Client: I have a nanobody design against YdaS, the antitoxin of the YdaST toxin-antitoxin system from Hyphomicrobiales.

Target: MLRMTRAELHELVWSKPMTEIARLYGVRDQHVAQACDAHEIARPRPGHWQKVEHGKSVETAALDNKNHSPEAIIIIEPAVGRPGRLQWGDEDDAAKRRAA

Starting design: EVQLVESGGGLVQAGESLRLSCAASGSTDSIPQMGWYRQPPGKQREGVAAINSDGETKYAESVKGRFAISKANAKNTVYLQMNSLRPEDTAVYYCKVTGILRSYWGQGTQVTVSS

How does it sit?

Consultant: All structures and effects on binding here are computed estimates, and none is a measurement. Numbering is sequential along each chain, with no antibody scheme.

In CDR1, the binder's T28 and S30 hydrogen-bond to the target's N-terminal stretch, M1 to R3, while D29 lies against M4 and P32 against Y25. The binder's Q33, along with A50, N52, D54, E56 and K58 in CDR2, meets the target loop from P83 to W88. In CDR3, I100 touches the target's L2, M4, L12 and Y25, and L101 rests on its helical E8, E11 and L12.

Client: The first step pairs S30->H in CDR1 with S103->R in CDR3. Stronger binder, weaker binder or no change?

Consultant: A much weaker binder, by prediction, with no reliable pose. S30 hydrogen-bonds to the backbone of the target's M1 and R3, where a bulky ring may not fit. S103 has no steady contact, but the two substitutions cannot be judged separately.

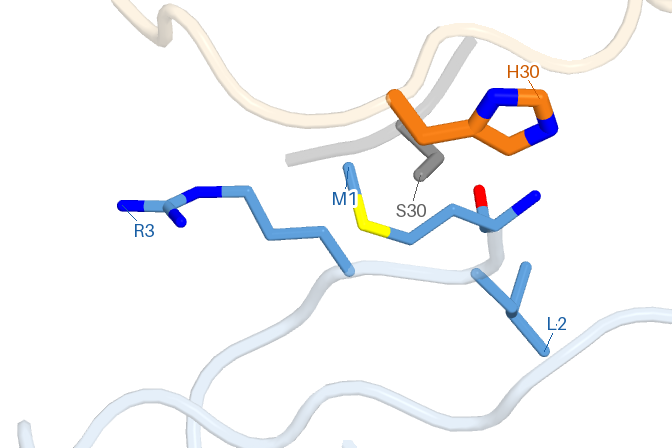
S30->H laid onto the parent's pose by the target's M1, L2 and R3, with the old side chain gray, the new one orange and target residues blue. Throughout, dashed lines are the polar contacts of just the one model drawn; the discussion ignores those that don't recur across predictions.

Client: Is Q33->D in CDR1 favourable for binding?

Consultant: No, it is predicted to be very unfavourable. Q33 lies against the target's L86 and Q87 and hydrogen-bonds to the Q87 backbone. Aspartate is shorter and charged, so it probably cannot keep that bond, and no dependable complex emerges.

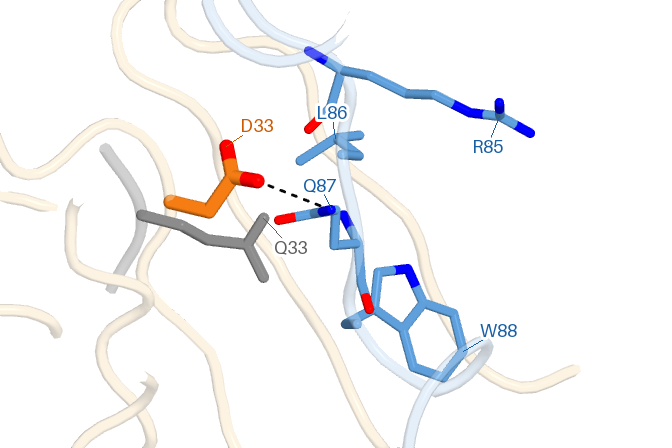
Q33->D beside the target's R85 to W88.

Client: Do T57->I in CDR2 and L101->M in CDR3 strengthen binding?

Consultant: No, modelled binding gets far weaker, and the pose becomes uncertain. T57 only grazes the target's L86, whereas L101 sits against E8, E11 and L12. Flexible methionine may fit there less well than branched leucine, though either substitution could be responsible.

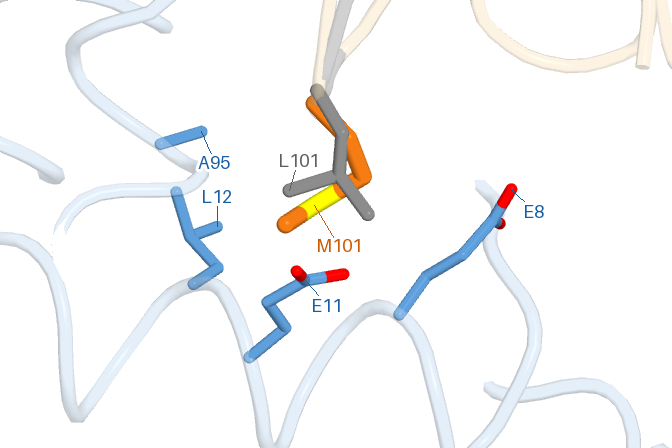
L101->M with the target's E8, E11, L12 and A95.

Client: Which bin does A50->I in CDR2 fall into: stronger, weaker or unchanged?

Consultant: Essentially unchanged in the prediction. Alanine touches the target's W88, and isoleucine reaches L86 and Q87 as well. The binder's Y37 gains a hydrogen bond to the W88 backbone, while Q33 stops packing against Q87. Gains and losses may cancel, and the parent sequence keeps alanine.

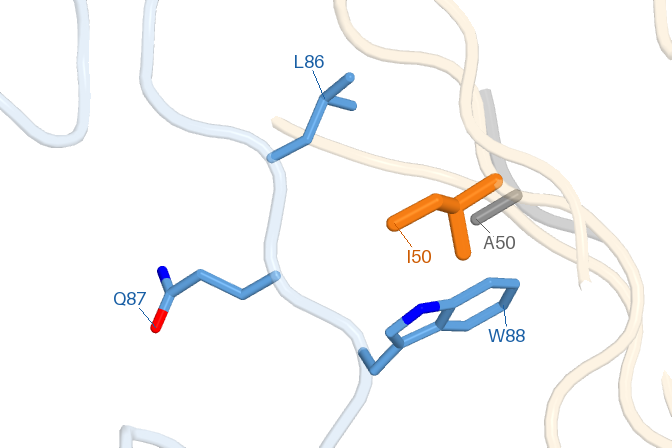
A50->I next to the target's L86, Q87 and W88.

Client: Would K58->G in CDR2 be a favourable change?

Consultant: Yes, highly favourable for predicted binding. Lysine lies against the target's W88, while glycine only brushes L86 and W88, and the binder's Q33 loses its contact with L86. The gains come in the framework: Y37 hydrogen-bonds to the target's D92, G47 pairs with D92 backbone to backbone, and E46 meets A94. Removing the long side chain plausibly lets this part of the target settle against the nanobody. G58 joins the parent sequence.

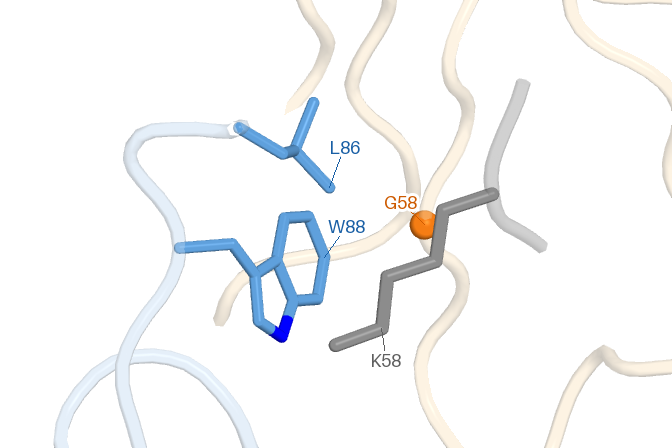
K58->G near the target's L86 and W88.

Client: Does binding strengthen with D29->E in CDR1 and D54->E in CDR2?

Consultant: No, it is expected to get much weaker. E29, like the aspartate, touches the target's M4 and stays near the like-charged E8. E54 still meets P83 but loses the hydrogen bond to the G84 backbone, as does the binder's N52. New contacts from E56 to the target's L86 and from I100 to Y25 do not compensate. The loosened hold on G84 is a plausible cause, though neither substitution is isolated.

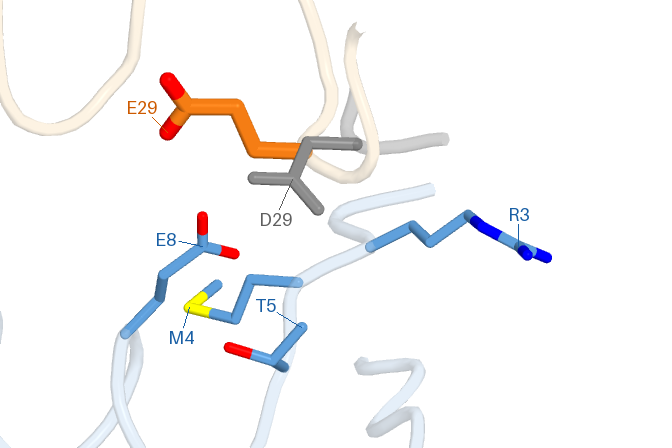
D29->E with the target's R3, M4, T5 and E8.

Client: How would you sort D54->L in CDR2 together with L101->F in CDR3?

Consultant: As a far weaker binder in the model, with no convincing placement. Leucine cannot make D54's side-chain hydrogen bond to the target's G84, and phenylalanine may be too bulky for L101's place by E8, E11 and L12. Either could account for it.

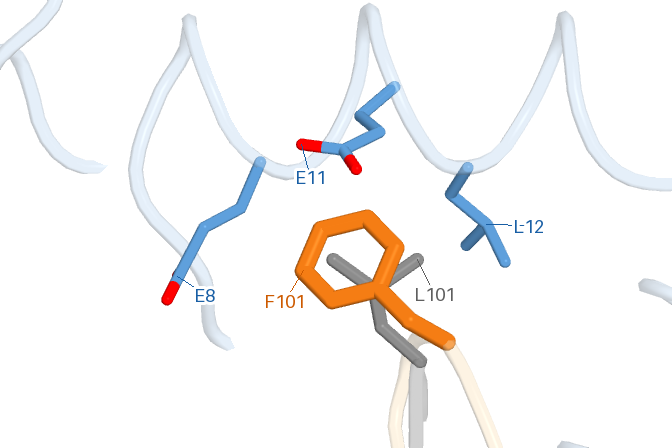
L101->F against the target's E8, E11 and L12.

Client: Is L101->R favourable on its own?

Consultant: No, the prediction is strongly unfavourable, and the docking is unresolved. The target's E8 and E11 might seem to invite a positive charge, but leucine packs against them and against L12. This spot appears to need a nonpolar side chain of the right shape.

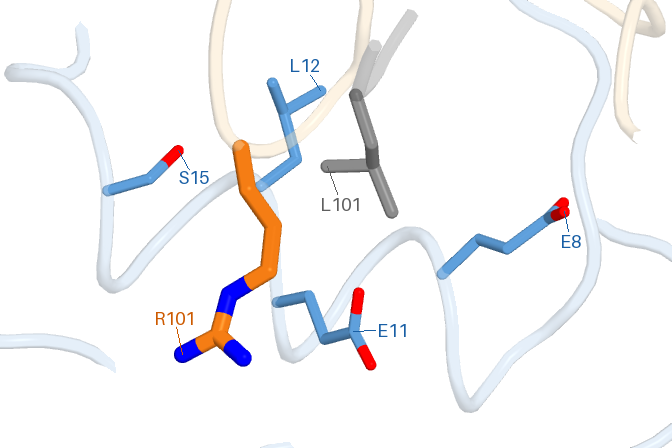
L101->R among the target's E8, E11, L12 and S15.

Client: Does N52->V in CDR2 strengthen binding?

Consultant: No, computed binding falls sharply, and no trustworthy pose remains. N52 hydrogen-bonds to the target's G84 backbone and lies against L86. Valine could offer nonpolar contact but has no polar group for that bond, which may explain the loss.

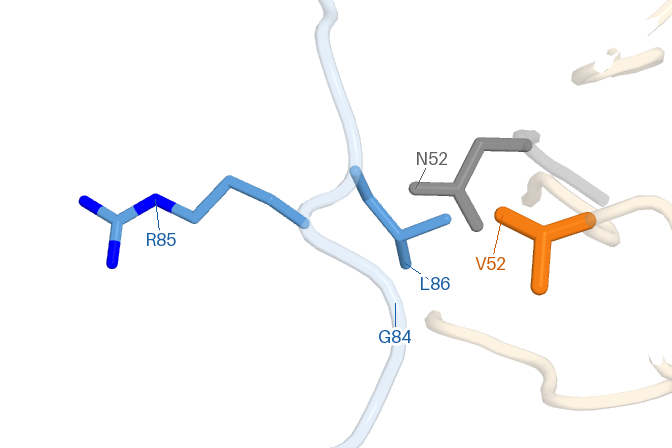
N52->V beside the target's G84, R85 and L86.

Client: Stronger, weaker or no change for L101->A in CDR3?

Consultant: Much weaker, as predicted, with no settled complex. A methyl group probably cannot cover the target's E8, E11 and L12 as leucine does. Taken with the arginine result, this suggests that both size and nonpolar character matter here.

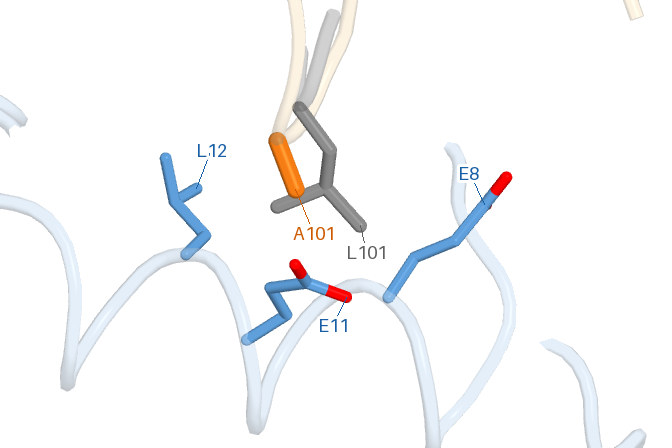
L101->A facing the target's E8, E11 and L12.

Client: Are S30->G in CDR1 and E56->Q in CDR2 favourable together?

Consultant: No, they are modelled as very unfavourable, and the binder has no clear position. Glycine removes the S30 hydroxyl that bonds to the target's N-terminal backbone, and it makes the loop more flexible. Glutamine removes the charge from E56, which lies against the target's P83. The first looks more disruptive, but that is an inference.

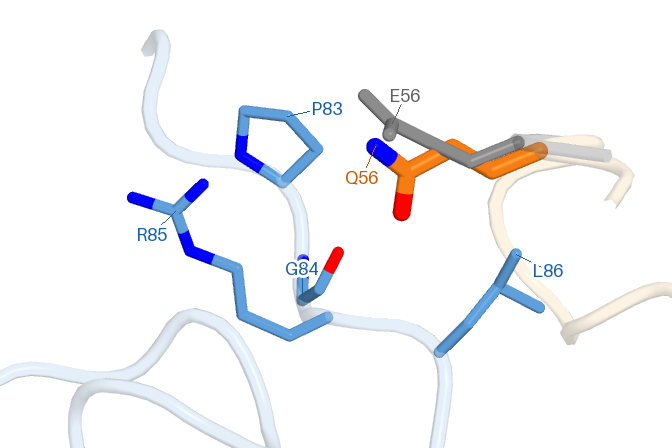
E56->Q by the target's P83 to L86.

Client: Do I100->V and L101->N, both in CDR3, strengthen binding?

Consultant: No, expected binding is far weaker, without a reliable pose. I100 packs against the target's L2, M4 and L12, and its backbone hydrogen-bonds to Y25. Valine shortens that side chain, while asparagine makes position 101 polar beside the target's L12. Together they probably erode the hydrophobic contact.

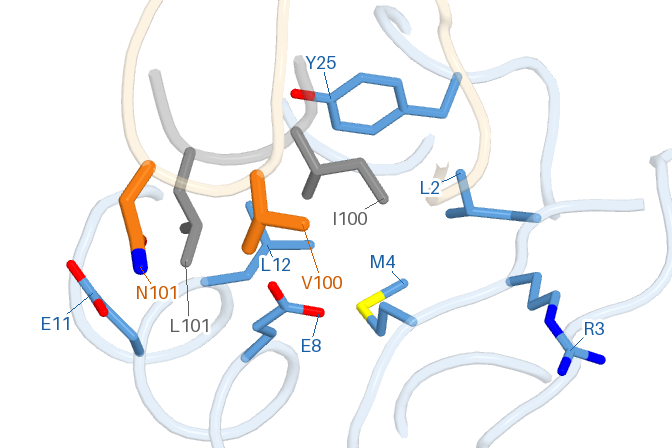
I100->V and L101->N laid onto the parent's pose, with the target's L2, M4, E8, E11, L12 and Y25.

Client: Which bin takes Y59->R in CDR2 with R102->Q in CDR3?

Consultant: The weaker one, by a large predicted margin, and the pose is in doubt. Y59 only skims the target's W88 and D93, and R102 only skims E11. Losing a positive charge near E11 might matter, but such light contacts do not explain the result.

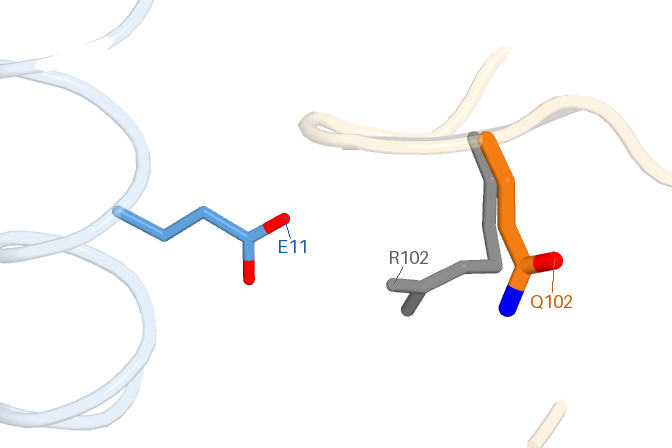
R102->Q laid onto the parent's pose near the target's E11.

Client: Is T28->D in CDR1 a favourable change?

Consultant: It is predicted to be neutral, neither helpful nor harmful. Both residues hydrogen-bond to the target's R3 through their own backbone, which is probably why the side chain makes little difference. The parent sequence keeps threonine.

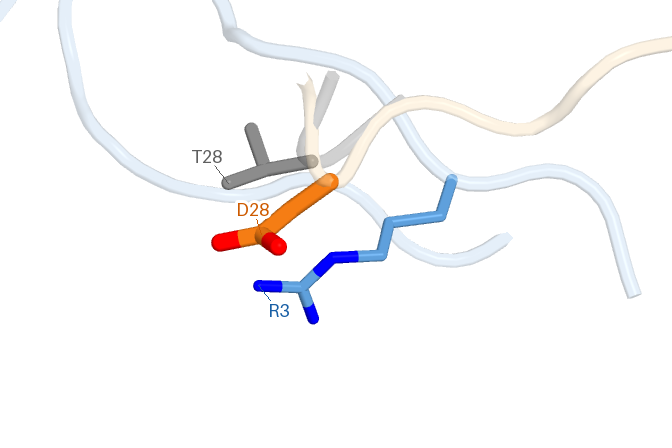
T28->D next to the target's R3.

Client: Does Y59->L in CDR2 strengthen binding?

Consultant: No, modelled binding stays about the same. Leucine keeps the faint contact with the target's W88 and drops the one with D93. Tyrosine's ring and hydroxyl seem dispensable, but with no gain, the substitution is not carried forward.

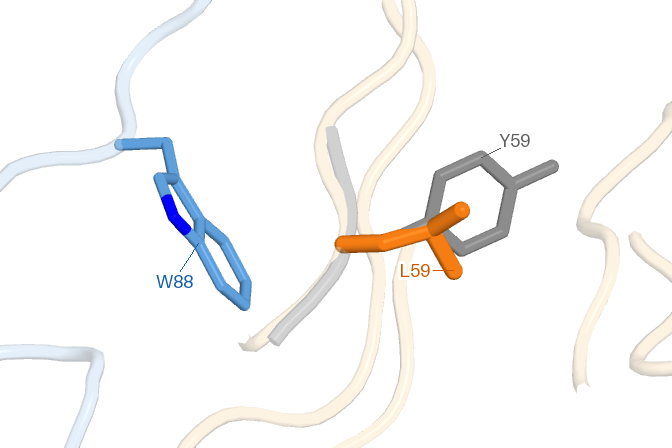
Y59->L near the target's W88.

Client: Stronger, weaker or unchanged for Y59->F in CDR2 with I100->L in CDR3?

Consultant: Stronger, according to the prediction. F59 just brushes the target's W88 and no longer reaches D93. L100 packs against M4 and Y25, giving up isoleucine's contacts with L2 and L12 and the backbone hydrogen bond to Y25. Leucine may fit better between M4 and Y25, but the contacts do not clearly explain the gain, and neither substitution can take the credit alone. Both enter the parent sequence.

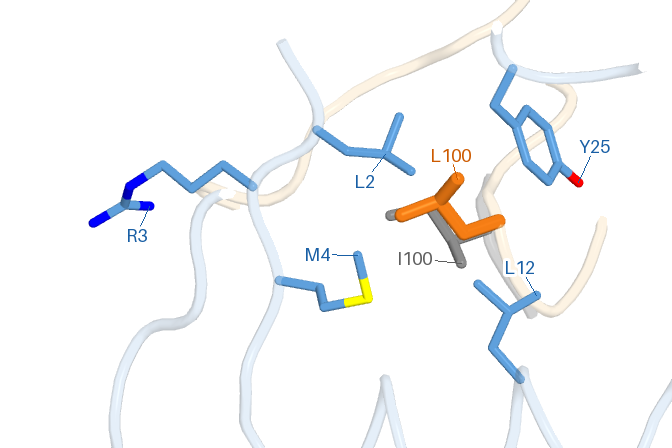
I100->L among the target's L2, R3, M4, L12 and Y25.

Client: Would D29->N in CDR1 be favourable?

Consultant: It is computed to be neutral. Asparagine keeps the contact with the target's M4 and replaces the like-charge pairing with E8 by a hydrogen bond. That looks like better chemistry, yet it brings no clear gain, so the repulsion may cost little. D29 stays.

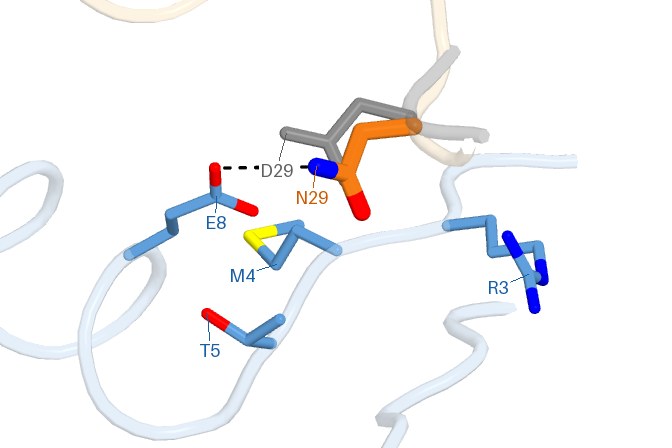
D29->N beside the target's R3, M4, T5 and E8.

Client: Does N52->D in CDR2 strengthen binding?

Consultant: No, predicted binding gets far weaker, with no credible pose. Aspartate has nearly the shape of asparagine, which touches the target's L86, but it lacks the amide NH2 that can donate a hydrogen bond to the G84 backbone. Valine lacks it too, so that donor probably matters.

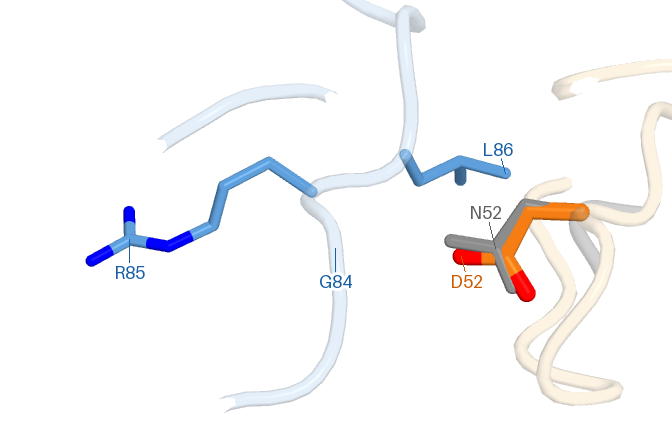
N52->D laid onto the parent's pose by the target's G84, R85 and L86.

Client: Which design comes out best overall?

Consultant: The one carrying K58->G, Y59->F and I100->L. It is predicted to bind far better than the starting design, with a confidently modelled interface that includes a salt bridge from the binder's R102 to the target's E11.

Final design: EVQLVESGGGLVQAGESLRLSCAASGSTDSIPQMGWYRQPPGKQREGVAAINSDGETGFAESVKGRFAISKANAKNTVYLQMNSLRPEDTAVYYCKVTGLLRSYWGQGTQVTVSS

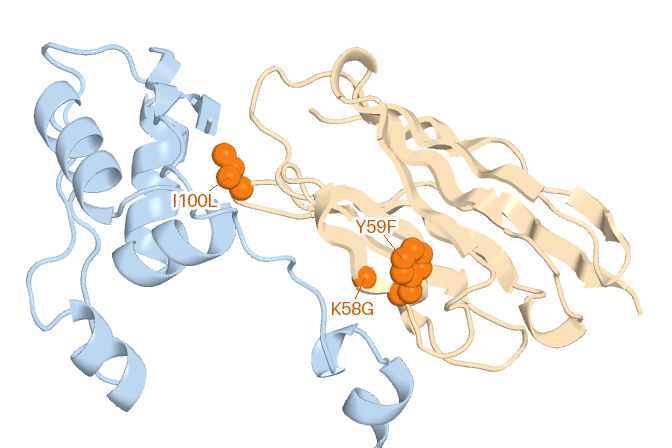
The whole final complex, with the target pale blue, the binder pale orange and the side chains that differ from the start as orange spheres.

Client: What does this target want from a binder?

Consultant: The predictions favor leucine at binder position 101 against the target's E8, E11 and L12, and a nonpolar neighbour at 100 against M4 and Y25, best seen as leucine in combination with F59. Along the target's P83 to W88 loop, they favor side chains that hydrogen-bond to its backbone: N52 and Q33 most clearly, and probably D54. A small hydroxyl at binder position 30 seems to suit the target's N-terminal stretch, though that evidence comes only from paired substitutions. Glycine at 58 gives the largest predicted gain, apparently by letting the framework's Y37 and G47 reach the target's D92.

Binder positions 28, 29, 50 and 59 tolerate some change without a predicted gain from any single substitution tried. The predictions argue against alanine or arginine at 101, aspartate at 33, valine or aspartate at 52, and a return to the long lysine at 58.